# Mutating a nanobody against a DUF7674 family protein

The binder covers a mostly helical patch on a DUF7674 family protein from Cellulomonas chengniuliangii, where hydrophobic side chains lie among charged ones and beside a short loop. All structures and outcomes here come from computation, not from experiment.

Target sequence: MLVESLAQKWTKLDPILQDNLAETDGEPLPHLILSDMVRWMEAHFGTDLKMCVEVWDWLGEQYLRGDDSVKNLIAVSGIEMLPDPDEPGGAELRAILPRYLLELDPWR

Starting nanobody: EVQLVESGGGVVQPGGSLRLSCVASRIDYILENVAWYRQTPGNQRDWLATIFNSGKTFYADSVKGRFTVSRDNAKNTVYLQMNSLRPEDTALYYCRDYSYDYWGQGTLVTVSS

Modelled complex:
């Protein structure tokens, strides 16, 4: 599952998965989890740029390889949940995206 | 297809300096958000620094204070100024443009006595 892989690959994201599992009695809600991971990256962009680039590179690869469910998850809860460009982190997170993910952005 | 082209690598003594340059292979491609990486044999590429179109810069802790990334938009060139070089800085140095995921083939920096 995409969000479980994210939490395993980048352990700083694991608390977001675990909090959701605790609230949902062990059933992950991937759209909520991914949108919370995006908010985490917004808050930590200044201190964790390397990790944010790695996460978005990996998400881009999953988008290209994934089925319609994976593509929809990344588009709706990843890209569409980016901060507005005038909010802290909004322009910066957009600047590290590959163009094919950036084309999903409502602000494009 | 666009490739990035790094230059300025070479052999330098510890404590020395080098300036790397990054350009696009095609004159019609304007560099956007550019990062520098380095790689030693058998290892993944390590991120070093990023400069955004806005001029904002970010650095890995391992090079902060010694390396400076900059851009000259009139020349469509991004630079990496490397000071106080150490033997552990010996690597193949790459630039990357995030937007289209363009990379160069790298320029070799060797720091040895």
């Amino acid at each position: 599952m995409l969000v479980e892989s994210l939490a395993q690959k980048w352990t700083k994201l694991d608390p977001i998965l675990q909090d959701n599992l605790a609230e949902t009695d062990g059933e992950p809600l991937p759209h909520l989890i991914l949108s919370d991971m995006v908010r985490w990256m917004e808050a930590h962009f200044g201190t964790d740029l390397k990790m944010c680039v790695e996460v978005w590179d990996w998400l881009g690869e999953q988008y290209l390889r994934g089925d319609d469910s994976v593509k929809n998850l990344i588009a709706v809860s990843g890209i569409e949940m980016l901060p507005d460009p005038d909010e802290p982190g909004g322009a910066e997170l957009r600047a590290i995206l590959p163009r094919y993910l950036l084309e999903l952005d409502p602000w494009r | 297809e666009v490739q990035l082209v790094e230059s300025g690598g070479g052999v330098v003594q510890p404590g020395g300096s080098l300036r790397l340059s990054c350009v696009a292979s095609r004159i019609d491609y304007i560099l956007e958000n550019v990062a520098w990486y380095r790689q030693t044999p058998g290892n993944q590429r390590d991120w070093l620094a990023t400069i955004f179109n806005s001029g904002k810069t970010f650095y890995a802790d391992s090079v902060k204070g010694r390396f400076t990334v900059s851009r000259d938009n009139a020349k469509n060139t991004v630079y990496l100024q490397m000071n106080s070089l150490r033997p552990e800085d010996t690597a193949l140095y790459y630039c990357r443009d995030y937007s289209y995921d363009y990379w160069g083939q790298g320029t070799l920096v060797t720091v040895s006595s």

Residues are numbered sequentially along each chain, without an antibody numbering scheme. At the start, the binder's CDR2 rests against target F45, L49, E92, A95 and I96, and its K56 forms a salt bridge with target E92. CDR1 meets target A95, CDR3 reaches target V53, D57, I96 and R99, and framework residue W47 lies against target L49 and K50.

Every mutation is in the binder. Each variant is built on, and compared with, the working design, meaning the best one so far.

## 1. F58Y and S99R

Binder F58 rests against target F45 and L49, and S99 shares a backbone hydrogen bond with target R99. Should F58Y with S99R be considered a gain-of-binding variant?

No, it is predicted to lose a great deal of binding. No reliable binding position emerges, and the effect of the added hydroxyl cannot be separated from that of the added charge. The starting nanobody remains the working design.

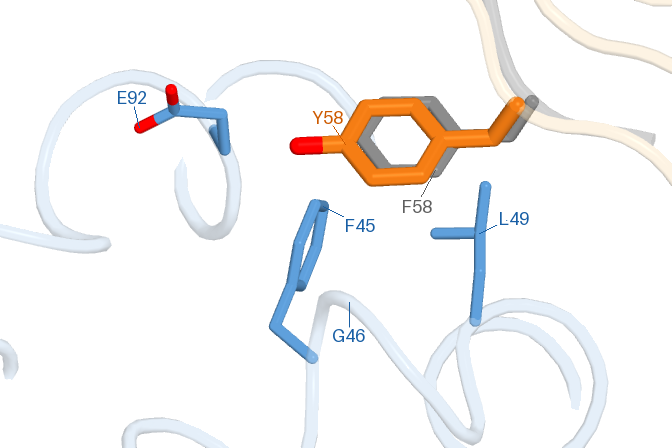
F58Y near target F45, G46, L49 and E92, with the old side chain gray, the new one orange and target residues blue. Only one of the repeated predictions is pictured each time, with dashes for its possible hydrogen bonds; the discussion ignores those that don't recur across predictions.

## 2. S99R

Consider S99R alone, at the CDR3 serine that bonds to the backbone of target R99. Does it raise, lower or preserve binding?

It lowers predicted binding sharply, leaving the binder's placement uncertain. In the loop as it stands, another positive charge near the target's arginine may be unfavorable.

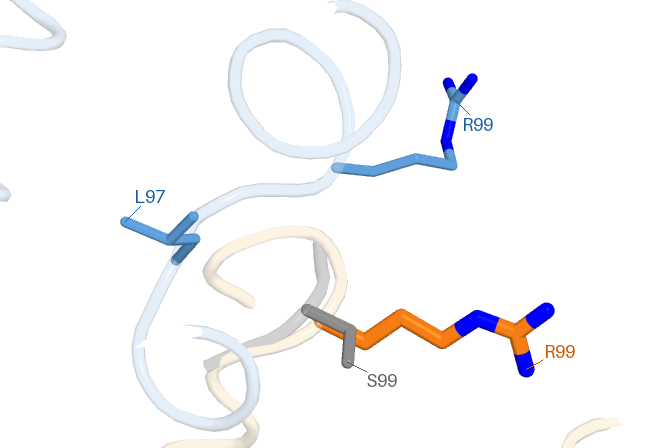
S99R overlaid on the earlier pose, beside target L97 and R99.

## 3. Y98F and Y100G

In CDR3, Y98 touches target V53 and I96, while Y100 leans on target R99. How does Y98F with Y100G change affinity?

It probably lowers it greatly, and the modelled complex is unreliable. The lost hydroxyl at 98 could matter, as could trading a ring for flexible glycine at 100.

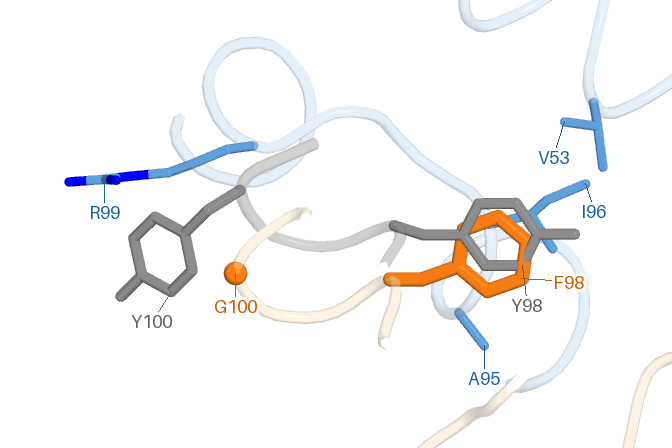
Y98F and Y100G with target V53, A95, I96 and R99.

## 4. F52D and F58Y

Binder F52 nestles among target F45, E92, A95 and I96, and F58 covers target F45 and L49. Would the variant with F52D and F58Y bind more weakly than the working design, or more strongly?

Much more weakly, the prediction says, with no trustworthy fit. Aspartate plausibly gives up hydrophobic contact and repels target E92, though F58Y may contribute too.

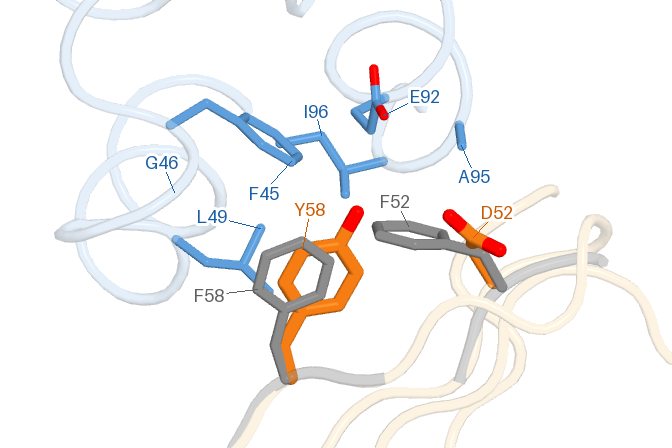
F52D and F58Y overlaid on the earlier pose, among target F45, L49, E92, A95 and I96.

## 5. F52W and S99N

F52W enlarges the ring that meets target F45, E92, A95 and I96, and S99N replaces the serine bonded to target R99. Should this count as a gain-of-binding variant?

No, a large loss is expected, and its contacts are uncertain. Tryptophan may be too bulky here, but the asparagine is not tested separately.

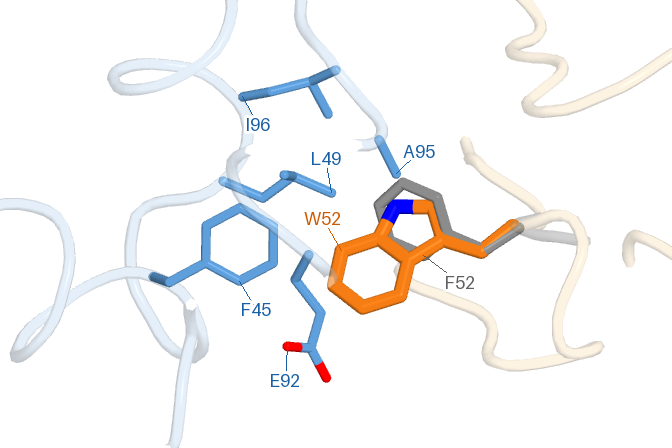
F52W overlaid on the earlier pose, among target F45, L49, E92, A95 and I96.

## 6. R96K and S99D

Consider R96K with S99D, where binder R96 forms a salt bridge with target D57 and S99 bonds to the backbone of target R99. Does the pair raise, lower or preserve binding?

It lowers computed binding steeply and gives no dependable arrangement. Lysine keeps the charge but may lack the reach and hydrogen-bonding geometry of arginine. The aspartate could also disturb the loop.

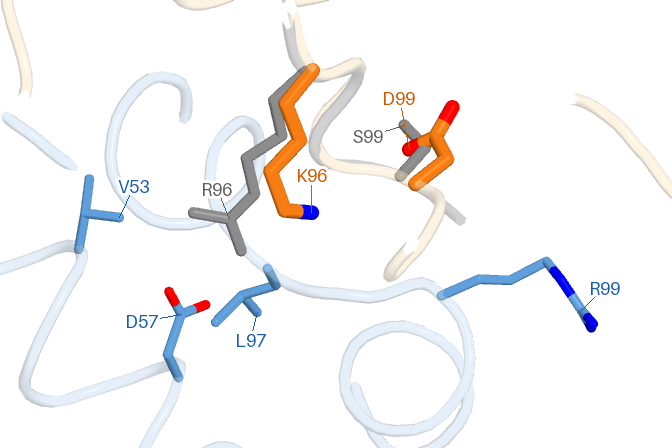
R96K and S99D overlaid on the earlier pose, with target V53, D57, L97 and R99.

## 7. Y98H

Binder Y98 lies against target V53 and I96. How does Y98H change affinity?

It is predicted to lower it substantially, and the binder cannot be placed with confidence. Histidine is smaller and more polar, so it is probably a poor substitute against these aliphatic side chains.

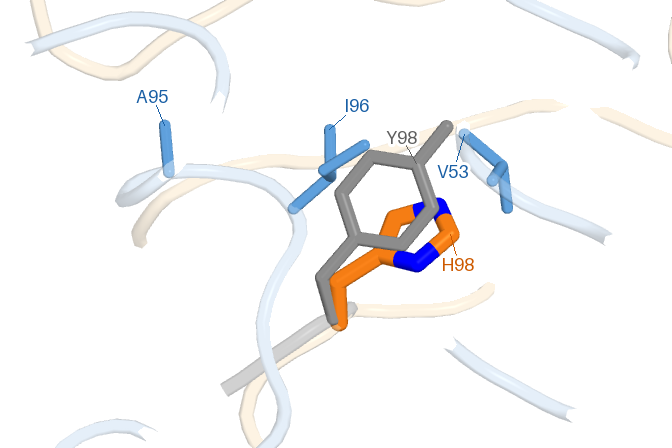
Y98H overlaid on the earlier pose, near target V53, A95 and I96.

## 8. S54N

S54, in CDR2, makes no consistent contact with the target. Would the S54N variant bind more weakly than the working design, or more strongly?

Far more weakly, by prediction, with no well-defined complex. The contacts do not explain this result.

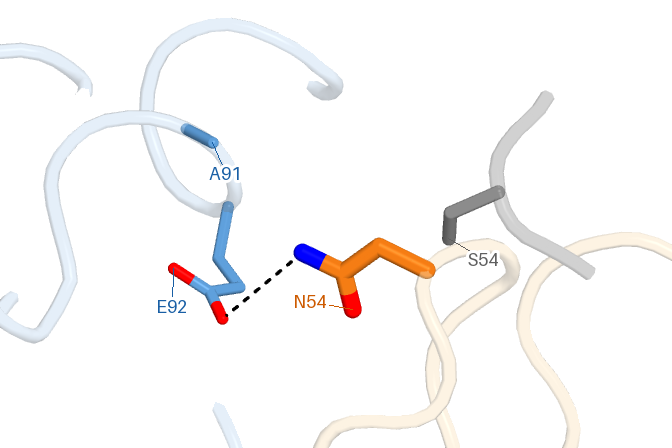
S54N with target A91 and E92.

## 9. T50I and F58R

Binder T50 and F58 both touch target L49, and F58 also meets target F45. Should T50I with F58R be considered a gain-of-binding variant?

No, modelled binding falls a long way, and no convincing interface forms. Arginine may bring an unwelcome charge to a hydrophobic patch, or isoleucine may crowd it.

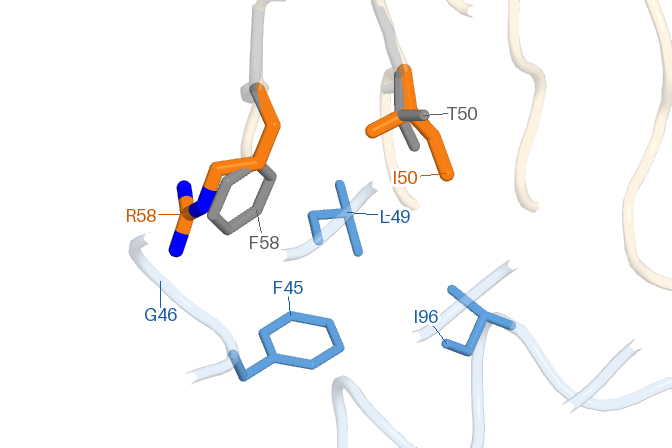
T50I and F58R overlaid on the earlier pose, with target F45, G46, L49 and I96.

## 10. Y100D

Consider Y100D, which replaces the CDR3 tyrosine lying against target R99. Does it raise, lower or preserve binding?

It raises predicted binding. Binder D100 now forms a salt bridge with target R99, which suggests that an opposite charge suits this arginine better than an aromatic ring does. Y100D joins the working design.

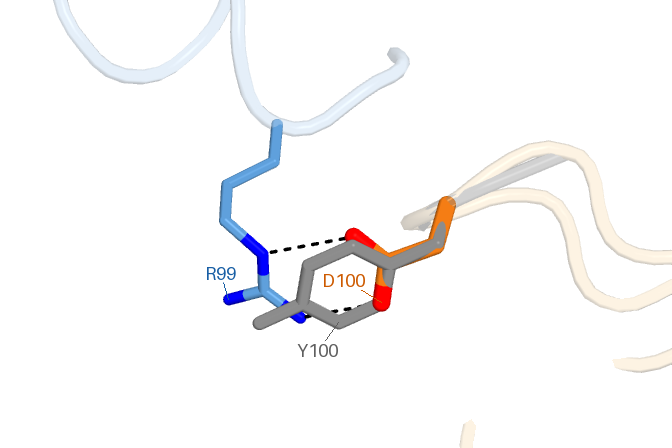
Y100D beside target R99.

## 11. T50K and F52L

Binder T50 contacts target L49, and F52 contacts target F45, E92, A95 and I96. How does T50K with F52L change affinity?

Expected affinity drops heavily, and the binding position becomes unclear. Lysine may be ill suited beside a leucine of the target, and binder L52 may cover less surface than the ring did. Either could account for the loss.

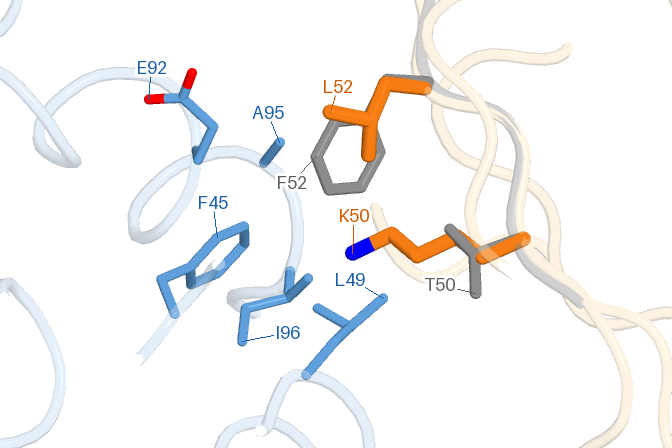
T50K and F52L overlaid on the earlier pose, among target F45, L49, E92, A95 and I96.

## 12. N33R and D100Y

Binder N33 touches target A95 and hydrogen-bonds to its backbone, while D100 pairs with target R99. Would the variant with N33R and D100Y bind more weakly or more strongly?

Much more weakly, according to the computation, which finds no secure fit. Restoring tyrosine undoes the earlier gain, and arginine may also be too long to reproduce the asparagine's hydrogen bond.

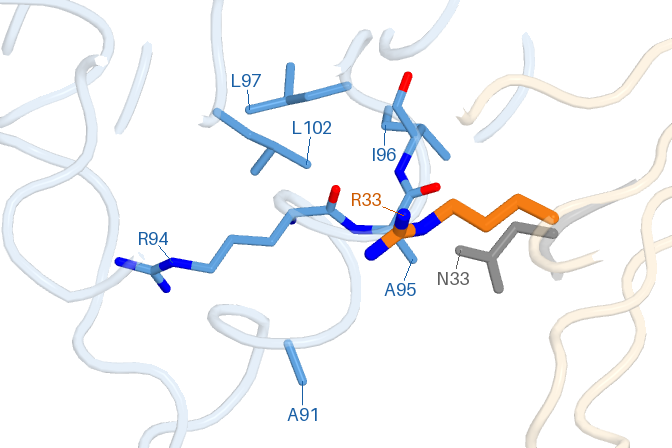
N33R overlaid on the earlier pose, near target R94, A95, I96 and L97.

## 13. Y98F

Y98F removes only the hydroxyl from the ring that meets target V53 and I96. Should it be considered a gain-of-binding variant?

No, the predicted loss is large, and the complex is no longer well determined. The hydroxyl seems to matter, although the tyrosine's contacts with the target do not show why.

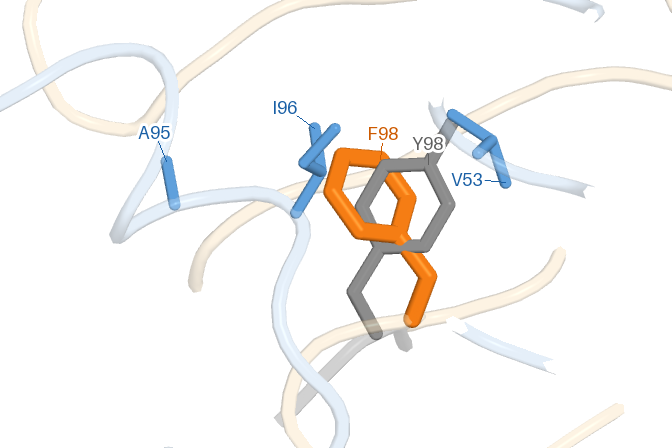
Y98F with target V53, A95 and I96.

## 14. S99V and D100Y

Consider S99V with D100Y, at two residues that hold target R99 by a backbone hydrogen bond and a salt bridge, respectively. Does the pair raise, lower or preserve binding?

It lowers modelled binding greatly, leaving no contacts that can be trusted. Removing the acidic partner probably hurts, and branched valine may further restrict the loop's backbone.

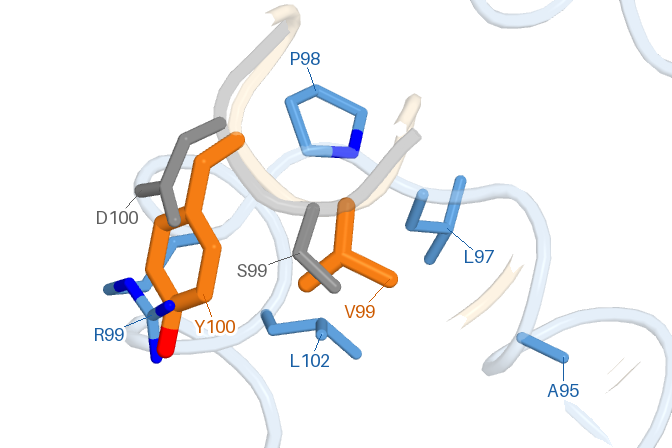
S99V and D100Y overlaid on the earlier pose, near target L97, P98 and R99.

## 15. F58W

Binder F58 sits against target F45 and L49. How does F58W change affinity?

It probably lowers it by a wide margin, and the prediction settles on no clear placement. Since tryptophan is also aromatic, its size or shape is the likely obstacle.

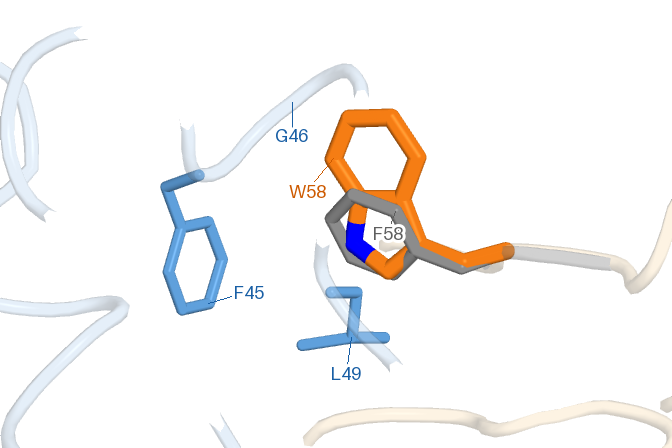
F58W overlaid on the earlier pose, with target F45, G46 and L49.

## 16. Y98I

Binder Y98 spans target V53 and I96. Would the Y98I variant bind more weakly than the working design, or more strongly?

It is expected to bind far more weakly. Binder I98 still touches target I96 but loses target V53, probably because it is too short. Elsewhere, binder E32 gains a salt bridge with target R99 and binder D100 presses against that same arginine, but these additions do not compensate.

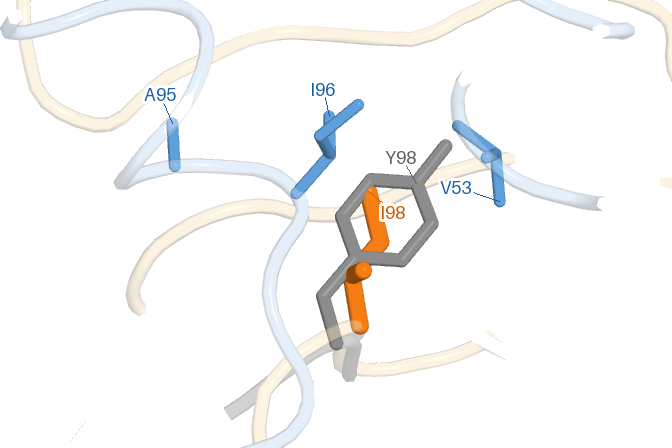
Y98I with target V53, A95 and I96.

## 17. F58L

F58L puts a smaller hydrophobic residue in place of the ring touching target F45 and L49. Should it count as a gain-of-binding variant?

No, computed binding is much poorer, with no credible docking arrangement. As both leucine and tryptophan fare badly, this spot seems to prefer the flat shape and size of phenylalanine.

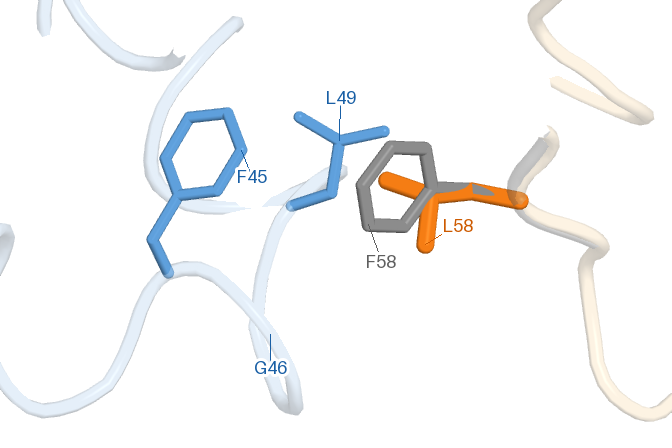
F58L overlaid on the earlier pose, with target F45, G46 and L49.

## 18. Y98F and D100N

Consider Y98F with D100N, which alter the ring against target V53 and I96 and the acid paired with target R99. Do they raise, lower or preserve binding?

They lower predicted binding severely, and the interface is left in doubt. Y98F causes a large loss by itself, so the cost of neutralizing position 100 cannot be read here.

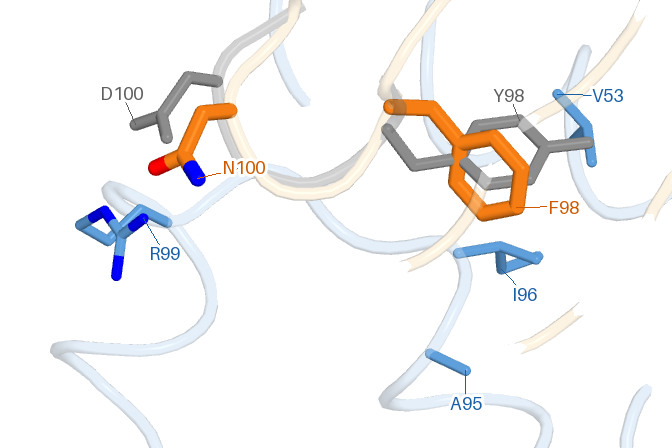
Y98F and D100N overlaid on the earlier pose, with target V53, A95, I96 and R99.

## 19. N53D and S99R

Binder N53 has no lasting contact with the target, and S99 bonds to the backbone of target R99. How does N53D with S99R change affinity?

It is predicted to raise it, and both mutations join the working design. Binder D53 still makes no regular contact. Binder R99 keeps the backbone hydrogen bond but brings its positive charge close to target R99, so the contacts do not explain the gain.

S99R alone fares badly in the starting nanobody. Here the added negative charges of binder D100 and D53 may offset the arginine, but neither new mutation can be credited on its own.

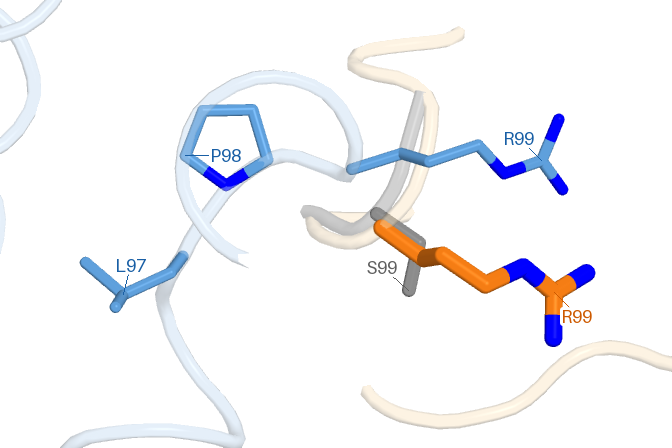
S99R beside target L97, P98 and R99.

## Which design comes out best?

The best design carries N53D, S99R and Y100D. It is predicted to bind far better than the starting nanobody, with moderate confidence in the modelled interface.

Final sequence: EVQLVESGGGVVQPGGSLRLSCVASRIDYILENVAWYRQTPGNQRDWLATIFDSGKTFYADSVKGRFTVSRDNAKNTVYLQMNSLRPEDTALYYCRDYRDDYWGQGTLVTVSS

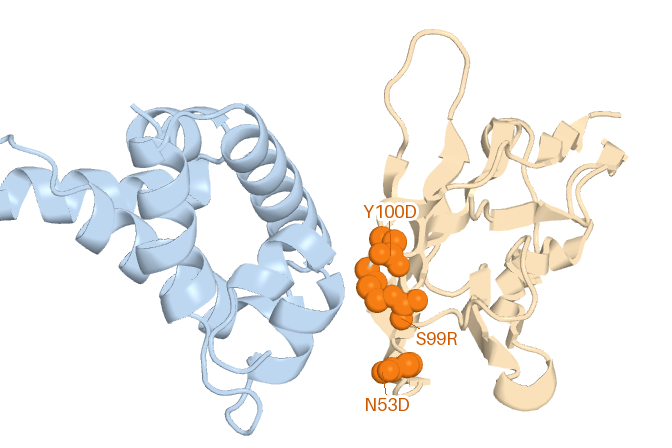
The whole final complex, with the target pale blue, the binder pale orange and the side chains changed from the start as orange spheres.

## What does this target want from a binder?

The predictions favor an aromatic core, with binder F52 and F58 over the patch formed by target F45, L49, A95 and I96, and binder Y98 across target V53 and I96. Single mutations give the firmest evidence: position 58 prefers phenylalanine to leucine or tryptophan, and position 98 prefers tyrosine to phenylalanine, histidine or isoleucine.

Around that core they favor complementary charges, with binder D100 facing target R99 and binder R96 facing target D57. Binder N33 bonds to the backbone of target A95, while binder W47 and T50 cover target L49. Support for keeping binder N33, T50, F52 and R96 is less direct, since they change only in double mutants, and W47 is never varied. The starting salt bridge from binder K56 is absent from the final interface, so it may be dispensable.

The predictions argue against resizing the core rings or putting charges on the hydrophobic patch. They also urge care outside the direct contacts, as S54N shows, and they support arginine at binder position 99 only in the variant that also has D53 and D100.